The target was a multidrug transporter from Bacillota, or possibly one domain of it: MAEYEFKEKDWKLFRAKIGGWQEAYMEKLLEEYKEILSEDIPASKRFWKLEKKIREDQKNPGVLIDDMRRSTMLVNLYSLIGWQVISLEDLSDFSEDLQKKVAWFTGR

The starting binder was a nanobody of 121 residues: QVQLVESGGGSVQAGGSLRLSCAASGVTGEIKLMGWFRQAPGKQREFVAAINVSGGSAYYADSVKGRFTITRDNAKNTMYLQMDSLKPEDTAVYYCNAAIIDRSGTLYFYWGQGTQVTVSS

The two are predicted to dock like this:
Amino acid sequence: MAEYEFKEKDWKLFRAKIGGWQEAYMEKLLEEYKEILSEDIPASKRFWKLEKKIREDQKNPGVLIDDMRRSTMLVNLYSLIGWQVISLEDLSDFSEDLQKKVAWFTGR
Amino acid sequence: QVQLVESGGGSVQAGGSLRLSCAASGVTGEIKLMGWFRQAPGKQREFVAAINVSGGSAYYADSVKGRFTITRDNAKNTMYLQMDSLKPEDTAVYYCNAAIIDRSGTLYFYWGQGTQVTVSS
Repeated sequence: MAEYEFKEKDWKLFRAKIGGWQEAYMEKLLEEYKEILSEDIPASKRFWKLEKKIREDQKNPGVLIDDMRRSTMLVNLYSLIGWQVISLEDLSDFSEDLQKKVAWFTGR
Repeated sequence: QVQLVESGGGSVQAGGSLRLSCAASGVTGEIKLMGWFRQAPGKQREFVAAINVSGGSAYYADSVKGRFTITRDNAKNTMYLQMDSLKPEDTAVYYCNAAIIDRSGTLYFYWGQGTQVTVSS
């Protein structure tokens, strides 16, 4: 059974917006990295704490999406909401069917 | 035909723990996402946790963050939900869910039958 009616306009919009969403999210991450570097702990501990943080952040869809296809768009949107990279307001220009599916799946 | 079967539900006192399992069988496509939802009496079904099959990243509803842990056994199509520090508010039927892309490239979502979790004060 199909979950929603795929629309090419939603796919085009997703591709147009994802770069901006990721840039905005990574600006927030860069501020977190500055905080790590400013901690009152030895330099080696700050270095390895930052390395671990960056490695963990690479799992976040706000940093990296490694499976970017039409068929994976919905799952990627769910993950972007789940990791709070975006909110439902960021989907306001998408089709109403898509907005309803994402809202329902994420608990809106 | 795809089947998702939950197990591990039961009754426990507040503060206790339970471990849910979800086994997927009959899968001929590619599983992209597995997750847990729950439904308390008189309420709408709500998201609990999900795990991306690729890379293993997981995310949680705010109400369970820090108390529940979702994991996946790579050798089996089985997902687990470790539920610690259980509260009466966690009482619900818990449903397993999977997002699967079939050979035609179409994404489908599948649901289990549910397993009851009851948390007594």

The site was largely helical. The target's Leu74, Val75, Tyr78, Trp83, Trp104 and Phe105 offered a nonpolar surface, met by the nanobody's three CDR loops and part of its framework. Nearby, a target loop presented Asp67 and Arg69, which formed salt bridges with the binder's Lys32 and Glu30, respectively. Numbering runs sequentially along each chain, without an antibody scheme.

Every structure and binding outcome that follows came from a prediction, and none was measured.

## Step 1: Position 59

We began in CDR2, with Tyr59 to Asp. The tyrosine had rested against the target's Tyr78, Ser79, Gly82 and Trp83. Predicted affinity was far lower, and the starting design remained the current lead. The variant could not be placed on the target with confidence. Most likely a short, charged side chain was a poor substitute for a ring on this partly aromatic surface.

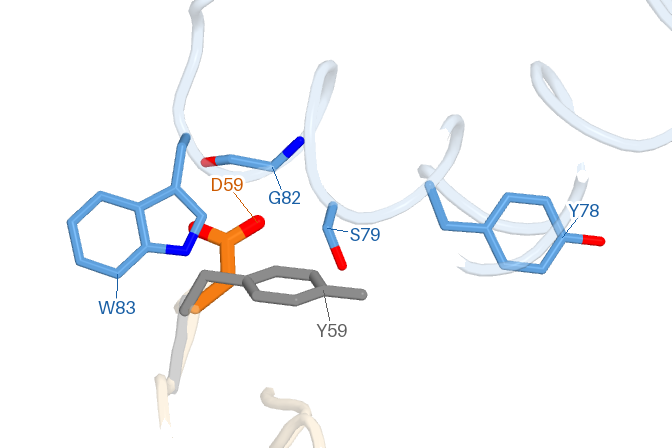
Tyr59 to Asp, overlaid on the earlier pose near Tyr78, Ser79, Gly82 and Trp83, with the old side chain gray, the new one orange and target residues blue. The close-ups each come from a single predicted structure, whose polar contacts are dashed; the text goes by what most predictions agree on, which may be fewer bonds.

## Step 2: Position 105

Next came Gly105 to Asp, in CDR3, where the glycine had only grazed the target's Ser71. The variant outperformed the start in silico and became the current lead. The aspartate formed a salt bridge with the target's Arg69 and a hydrogen bond with Ser71. Its carboxylate apparently supplied a partner for two polar groups that glycine had left unused.

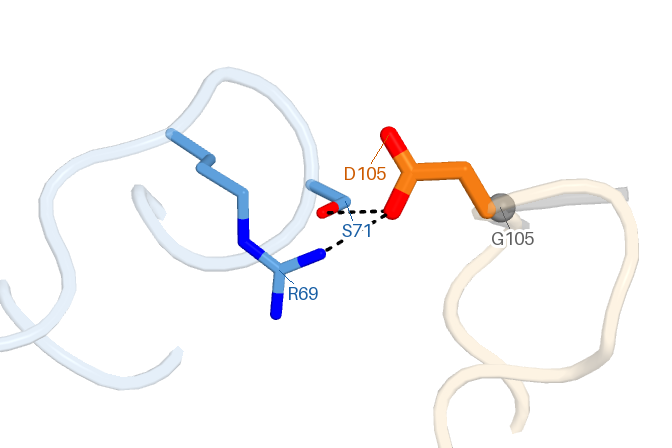
Gly105 to Asp, with the target's Arg69 and Ser71.

## Step 3: Position 59

Tyr59 to Ile replaced a ring that, in the current lead, lay against the target's Ser79, Gly82 and Trp83. This mutation came out behind in the prediction and was dropped. Of those partners, isoleucine kept only Gly82. Nonpolar character alone seemed insufficient, perhaps because a compact, branched side chain could not span the patch.

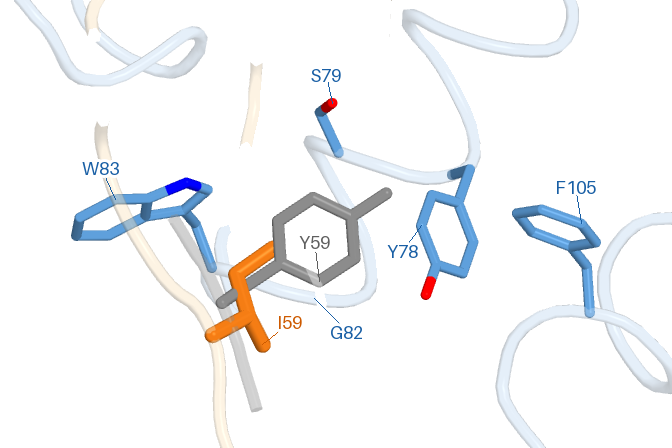
Tyr59 to Ile, with the target's Tyr78, Ser79, Gly82 and Trp83.

## Step 4: Positions 55 and 105

Two mutations arrived together, Gly55 to Ile in CDR2 and Asp105 to Tyr. The glycine had brushed the target's Lys59, while the aspartate had bonded to Arg69 and Ser71. The pair underperformed badly in silico and was discarded. Ile55 reached the target's Pro61, but Tyr105 merely skimmed its two neighbors. Losing the salt bridge and hydrogen bond was a plausible cause, although neither mutation was tested alone.

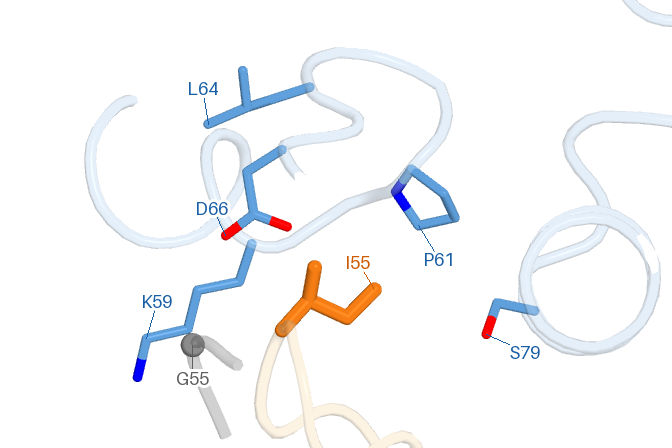
Gly55 to Ile, with the target's Lys59, Pro61, Leu64 and Asp66.

## Step 5: Position 59

With Tyr59 to Leu, we returned to the ring covering the target's Ser79, Gly82 and Trp83. The result was a much lower predicted affinity, so tyrosine stayed. Leucine held on to Gly82 and Trp83 but missed Ser79. It retained more of the patch than isoleucine yet fared worse, so the contacts did not explain the size of the drop. Both results suggested a preference for the long, flat ring.

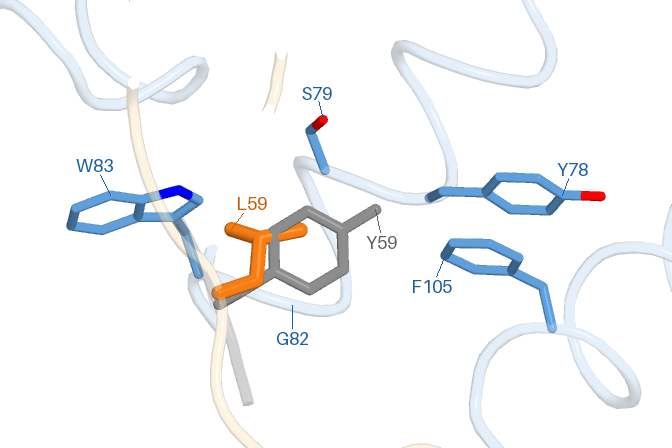
Tyr59 to Leu, with the target's Tyr78, Ser79, Gly82 and Trp83.

## Step 6: Position 54

In CDR2, Ser54 to Arg changed a residue that had been hydrogen-bonded to the target's Asp66. Predicted affinity was essentially unchanged, and serine was kept. The arginine leaned on Asp66 and formed a salt bridge with it. Trading one polar interaction for another may have gained little once the cost of ordering a long side chain was paid.

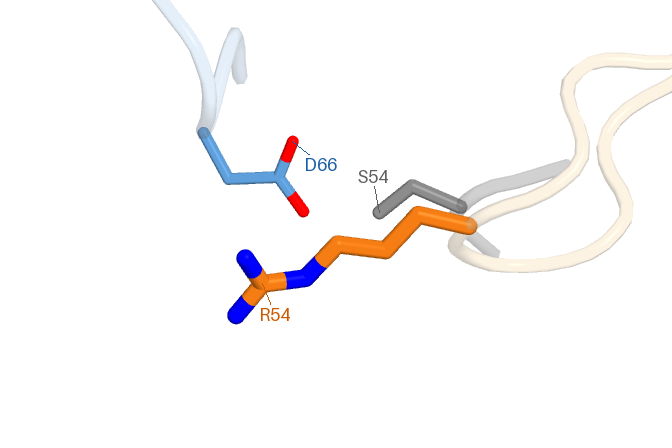
Ser54 to Arg, with the target's Asp66.

## Step 7: Positions 55 and 56

This step combined Gly55 to Leu with Gly56 to Arg. The first glycine had lightly touched the target's Lys59, and the second had no consistent partner. Together they came out ahead in the prediction, and both entered the current lead. Leu55 settled against the target's Pro61, Arg56 just reached Lys59, and the binder's Tyr59 regained Tyr78. Added nonpolar packing could have helped, as could a stiffer loop, but the credit could not be divided between the mutations.

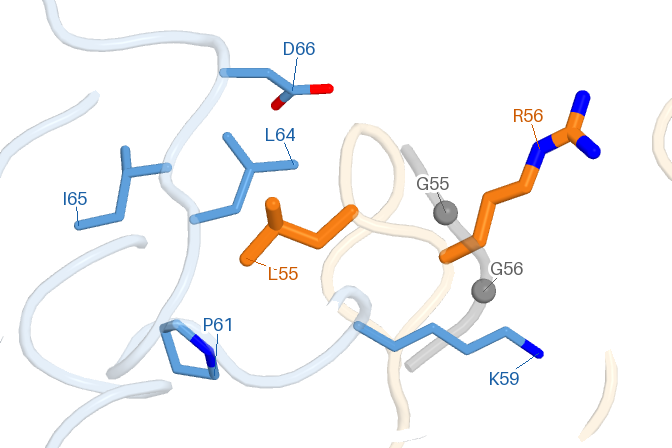
Gly55 to Leu and Gly56 to Arg, with the target's Lys59, Pro61, Leu64 and Asp66.

## Step 8: Position 106

Back in CDR3, Thr106 to Asn altered a residue that had sat against the target's Glu3. The variant ran level with the current lead in silico and was not adopted. Asparagine found no stable contact, and the binder's Leu107 and Tyr108 lost their hold on the target's Tyr4 and Met1, respectively. These contacts with the target's N-terminus therefore seemed to contribute little.

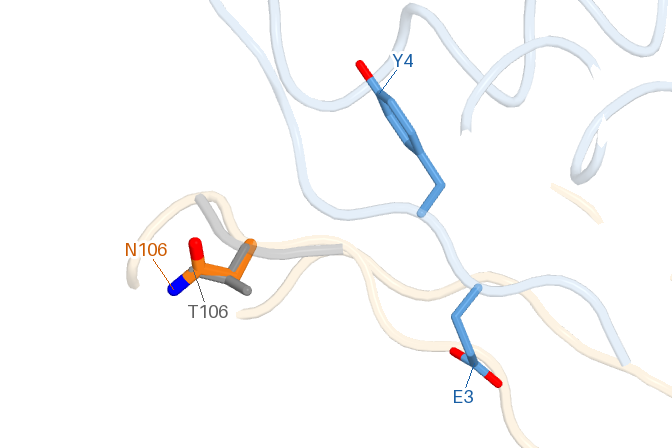
Thr106 to Asn, with the target's Glu3 and Tyr4.

## Step 9: Position 57

Ser57 to Gly removed a CDR2 side chain. The serine had hydrogen-bonded to the backbone of the target's Lys59 and nestled against that residue and Trp83. Predicted affinity was higher, making this the current lead. Glycine hardly touched either partner, but the binder's Leu55 now met the target's Leu64, and its Ala50 met the target's Phe105. Extra room or backbone freedom may have let the loop seat better, outweighing the lost hydrogen bond.

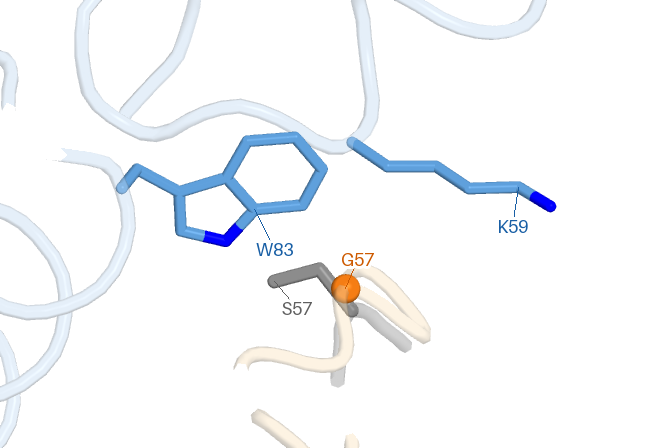
Ser57 to Gly, with the target's Lys59 and Trp83.

## Step 10: Position 107

We then came to Leu107 to Ile, in CDR3. The leucine had packed against the target's Tyr4 and Val75, with a backbone-to-backbone hydrogen bond to Tyr4. The prediction scarcely separated the two designs, and leucine stayed. Isoleucine made only faint contact with the target's Ser71 and Val75, and the hydrogen bond was gone. Similar nonpolar bulk was perhaps enough.

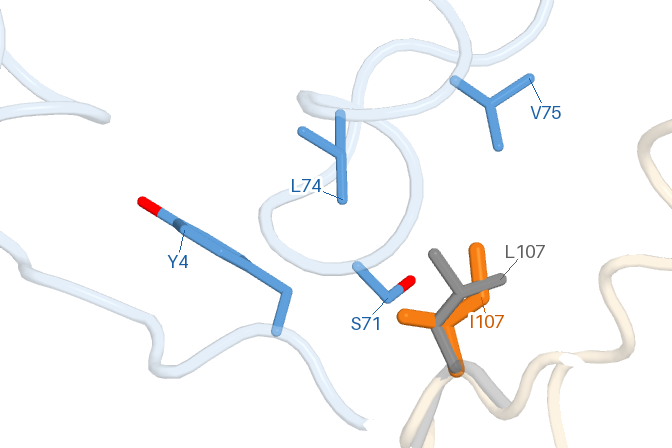
Leu107 to Ile, with the target's Tyr4, Ser71, Leu74 and Val75.

## Step 11: Position 107

Leu107 to Ala shortened the same side chain, which had bridged the target's Tyr4 and Val75. This variant finished far behind in the prediction and was set aside. Alanine only brushed the target's Ser71, and the whole pose shifted, with the binder's Leu33 leaving the target's Phe105 and its Phe37 leaving Trp104. Since isoleucine had lost the backbone bond without penalty, the missing bulk was the likelier cause.

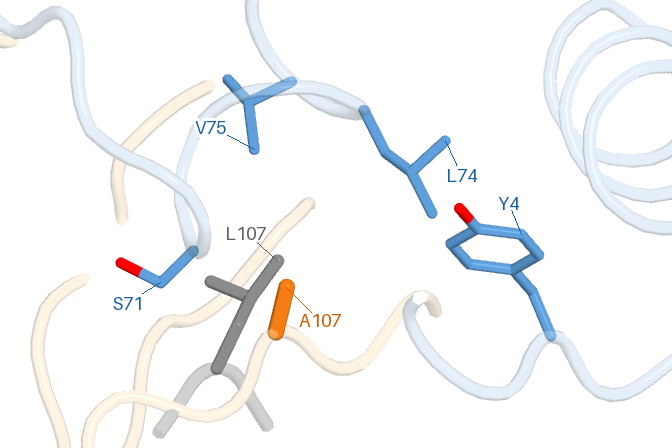
Leu107 to Ala, with the target's Tyr4, Ser71, Leu74 and Val75.

## Step 12: Positions 97 and 109

Asn97 to Asp and Phe109 to Trp were made together in CDR3. The asparagine had grazed the target's Phe105, while the phenylalanine had lain against Leu74 and Tyr78 and shared a backbone hydrogen bond with Ala2. Predicted affinity held about steady, and neither was carried forward. Trp109 kept those contacts and added the target's Val75 and Phe105, while Asp97 skimmed Tyr78. However, the binder's Leu33 and Phe37 both lost Phe105, so packing may simply have been redistributed.

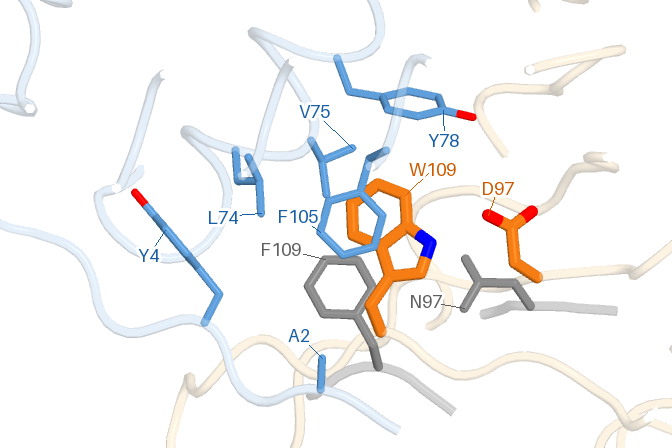
Phe109 to Trp and Asn97 to Asp, with the target's Ala2, Leu74, Val75, Tyr78 and Phe105.

## Step 13: Position 108

Tyr108 to Glu exchanged a CDR3 ring that had rested on the target's Met1 and Glu3. It performed much like the current lead in silico, which stayed in place. Glutamate had no lasting partner, and the binder's Leu107 lost its backbone bond to the target's Tyr4. Once again, the N-terminal contacts looked dispensable.

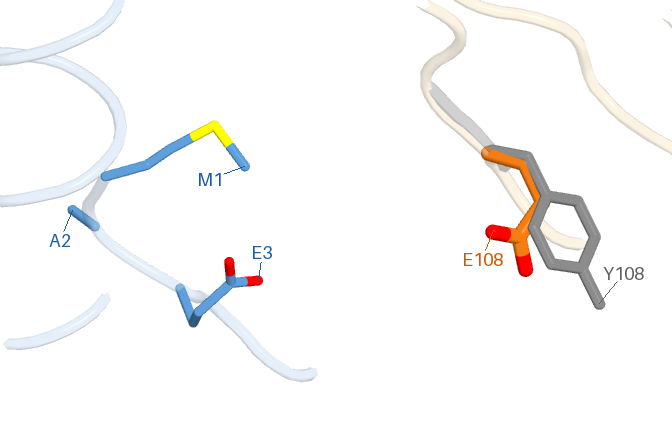
Tyr108 to Glu, with the target's Met1, Ala2 and Glu3.

## Step 14: Position 50

Ala50 to Ile enlarged a CDR2 residue whose methyl group had met the target's Phe105. Predicted affinity was sharply lower, and alanine was retained. Isoleucine pressed against the target's Tyr78 and Trp83 instead, while the binder's Leu33 and Phe37 lost Phe105, and Phe37 also lost Trp104. The branched side chain probably crowded this aromatic cluster, though similar contacts had been lost harmlessly in step 12.

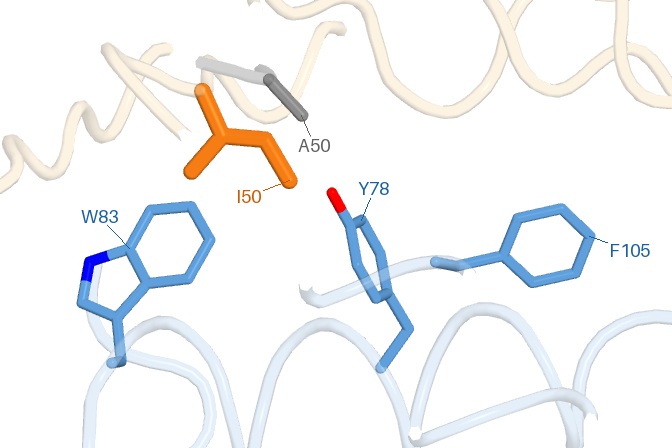
Ala50 to Ile, with the target's Tyr78, Trp83 and Phe105.

## Step 15: Position 33

In CDR1, Leu33 to Tyr replaced a side chain lying against the target's Val75 and Phe105. The variant underperformed in silico and went no further. Tyrosine kept Val75 but traded Phe105 for Tyr78. The binder's Ala50, Leu55 and Leu107 each lost a nonpolar contact, despite some gains elsewhere. The larger ring seemed to disturb a snug fit.

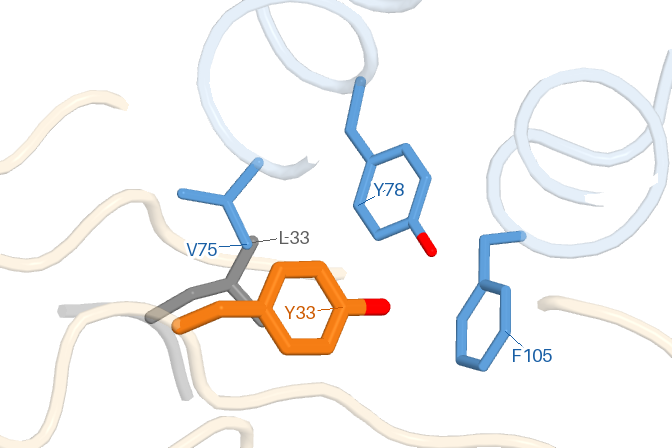
Leu33 to Tyr, with the target's Val75, Tyr78 and Phe105.

## Step 16: Position 101

Ile101 to Leu rearranged a CDR3 side chain that had leaned on the target's Ser71. There was no real change in predicted affinity, so isoleucine remained. Leucine made only glancing contact with the target's Arg69, Ser71 and Thr72. At this polar spot, the exact branching of a nonpolar residue apparently mattered little.

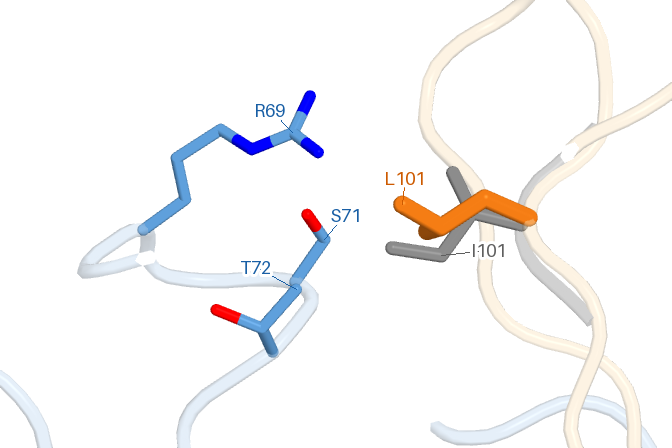
Ile101 to Leu, with the target's Arg69, Ser71 and Thr72.

## Step 17: Position 59

Tyr59 to Pro revisited the ring, which by now spanned the target's Tyr78, Ser79, Gly82 and Trp83. The mutant trailed far behind in the prediction and was rejected. Proline reached only Gly82 and Trp83, and the binder's Phe47 and Ala50 lost the target's Phe105. As with the other replacements, it probably could not match tyrosine's coverage, and it may also have strained the backbone.

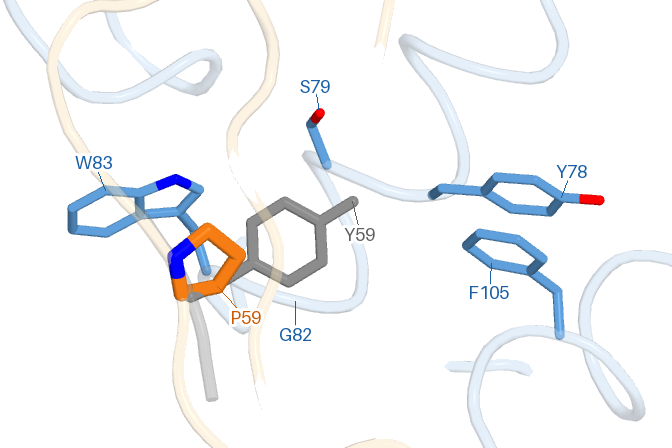
Tyr59 to Pro, with the target's Tyr78, Ser79, Gly82 and Trp83.

## Step 18: Position 56

Arg56 to Lys swapped one positive side chain for another, where arginine had only just reached the target's Lys59. The two designs were about even in the prediction, and arginine was kept. Lysine made the same slight contact, suggesting that nothing here depended specifically on arginine's guanidinium group.

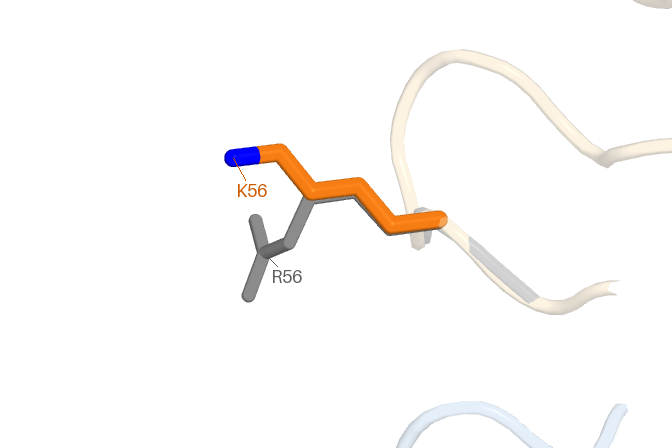
Arg56 to Lys, with no target residue near enough to be drawn.

## Step 19: Positions 57 and 107

Here Gly57 to Ser accompanied Leu107 to Ala. The glycine had brushed the target's Lys59 and Trp83, while the leucine had packed against Tyr4 and Val75 and bonded to the Tyr4 backbone. Predicted affinity was far lower, and the current lead stood. Ser57 recovered its hydrogen bond to the target's Lys59, but the contacts gained by the binder's Ala50 and Leu55 in step 9 vanished. Ala107 only skimmed the target's Glu3, Tyr4 and Ser71. Alanine alone had caused a large predicted drop in step 11, and the serine did not rescue it.

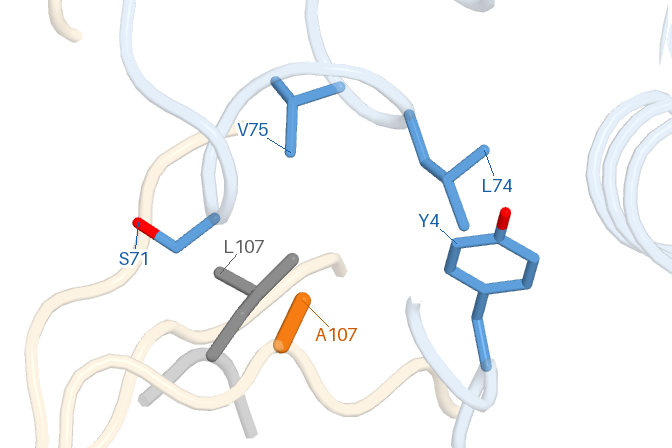
Leu107 to Ala, with the target's Tyr4, Ser71, Leu74 and Val75.

## The resulting design

The best design overall was the lead from step 9: QVQLVESGGGSVQAGGSLRLSCAASGVTGEIKLMGWFRQAPGKQREFVAAINVSLRGAYYADSVKGRFTITRDNAKNTMYLQMDSLKPEDTAVYYCNAAIIDRSDTLYFYWGQGTQVTVSS

It carried Gly55 to Leu, Gly56 to Arg, Ser57 to Gly and Gly105 to Asp. It far outperformed the start in silico, and its interface was predicted with confidence.

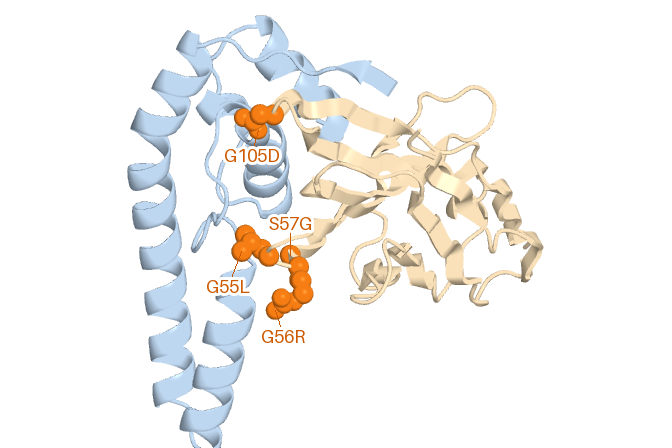
The final complex, with the target pale blue, the binder pale orange and side chains that differ from the start shown as orange spheres.

The predictions favored a closely fitted nonpolar core. On the binder, that meant tyrosine at 59 across the target's Tyr78, Ser79, Gly82 and Trp83, and leucine or isoleucine at 107 near Val75. Around the target's Phe105, they preferred leucine at binder position 33 and a small alanine at 50. Framework residues Phe37, Phe47 and Trp111 completed this surface but were never varied.

Beside that core, the predictions favored aspartate at binder position 105, facing the target's Arg69 and Ser71. They also favored glycine at 57, alongside the jointly introduced Leu55 and Arg56, with the leucine reaching the target's Leu64. Binder positions 54, 101, 106 and 108 tolerated the substitutions tried. The changes to avoid, by these predictions, were giving up the ring at 59, shrinking 107 to alanine, and adding bulk at 33 or 50.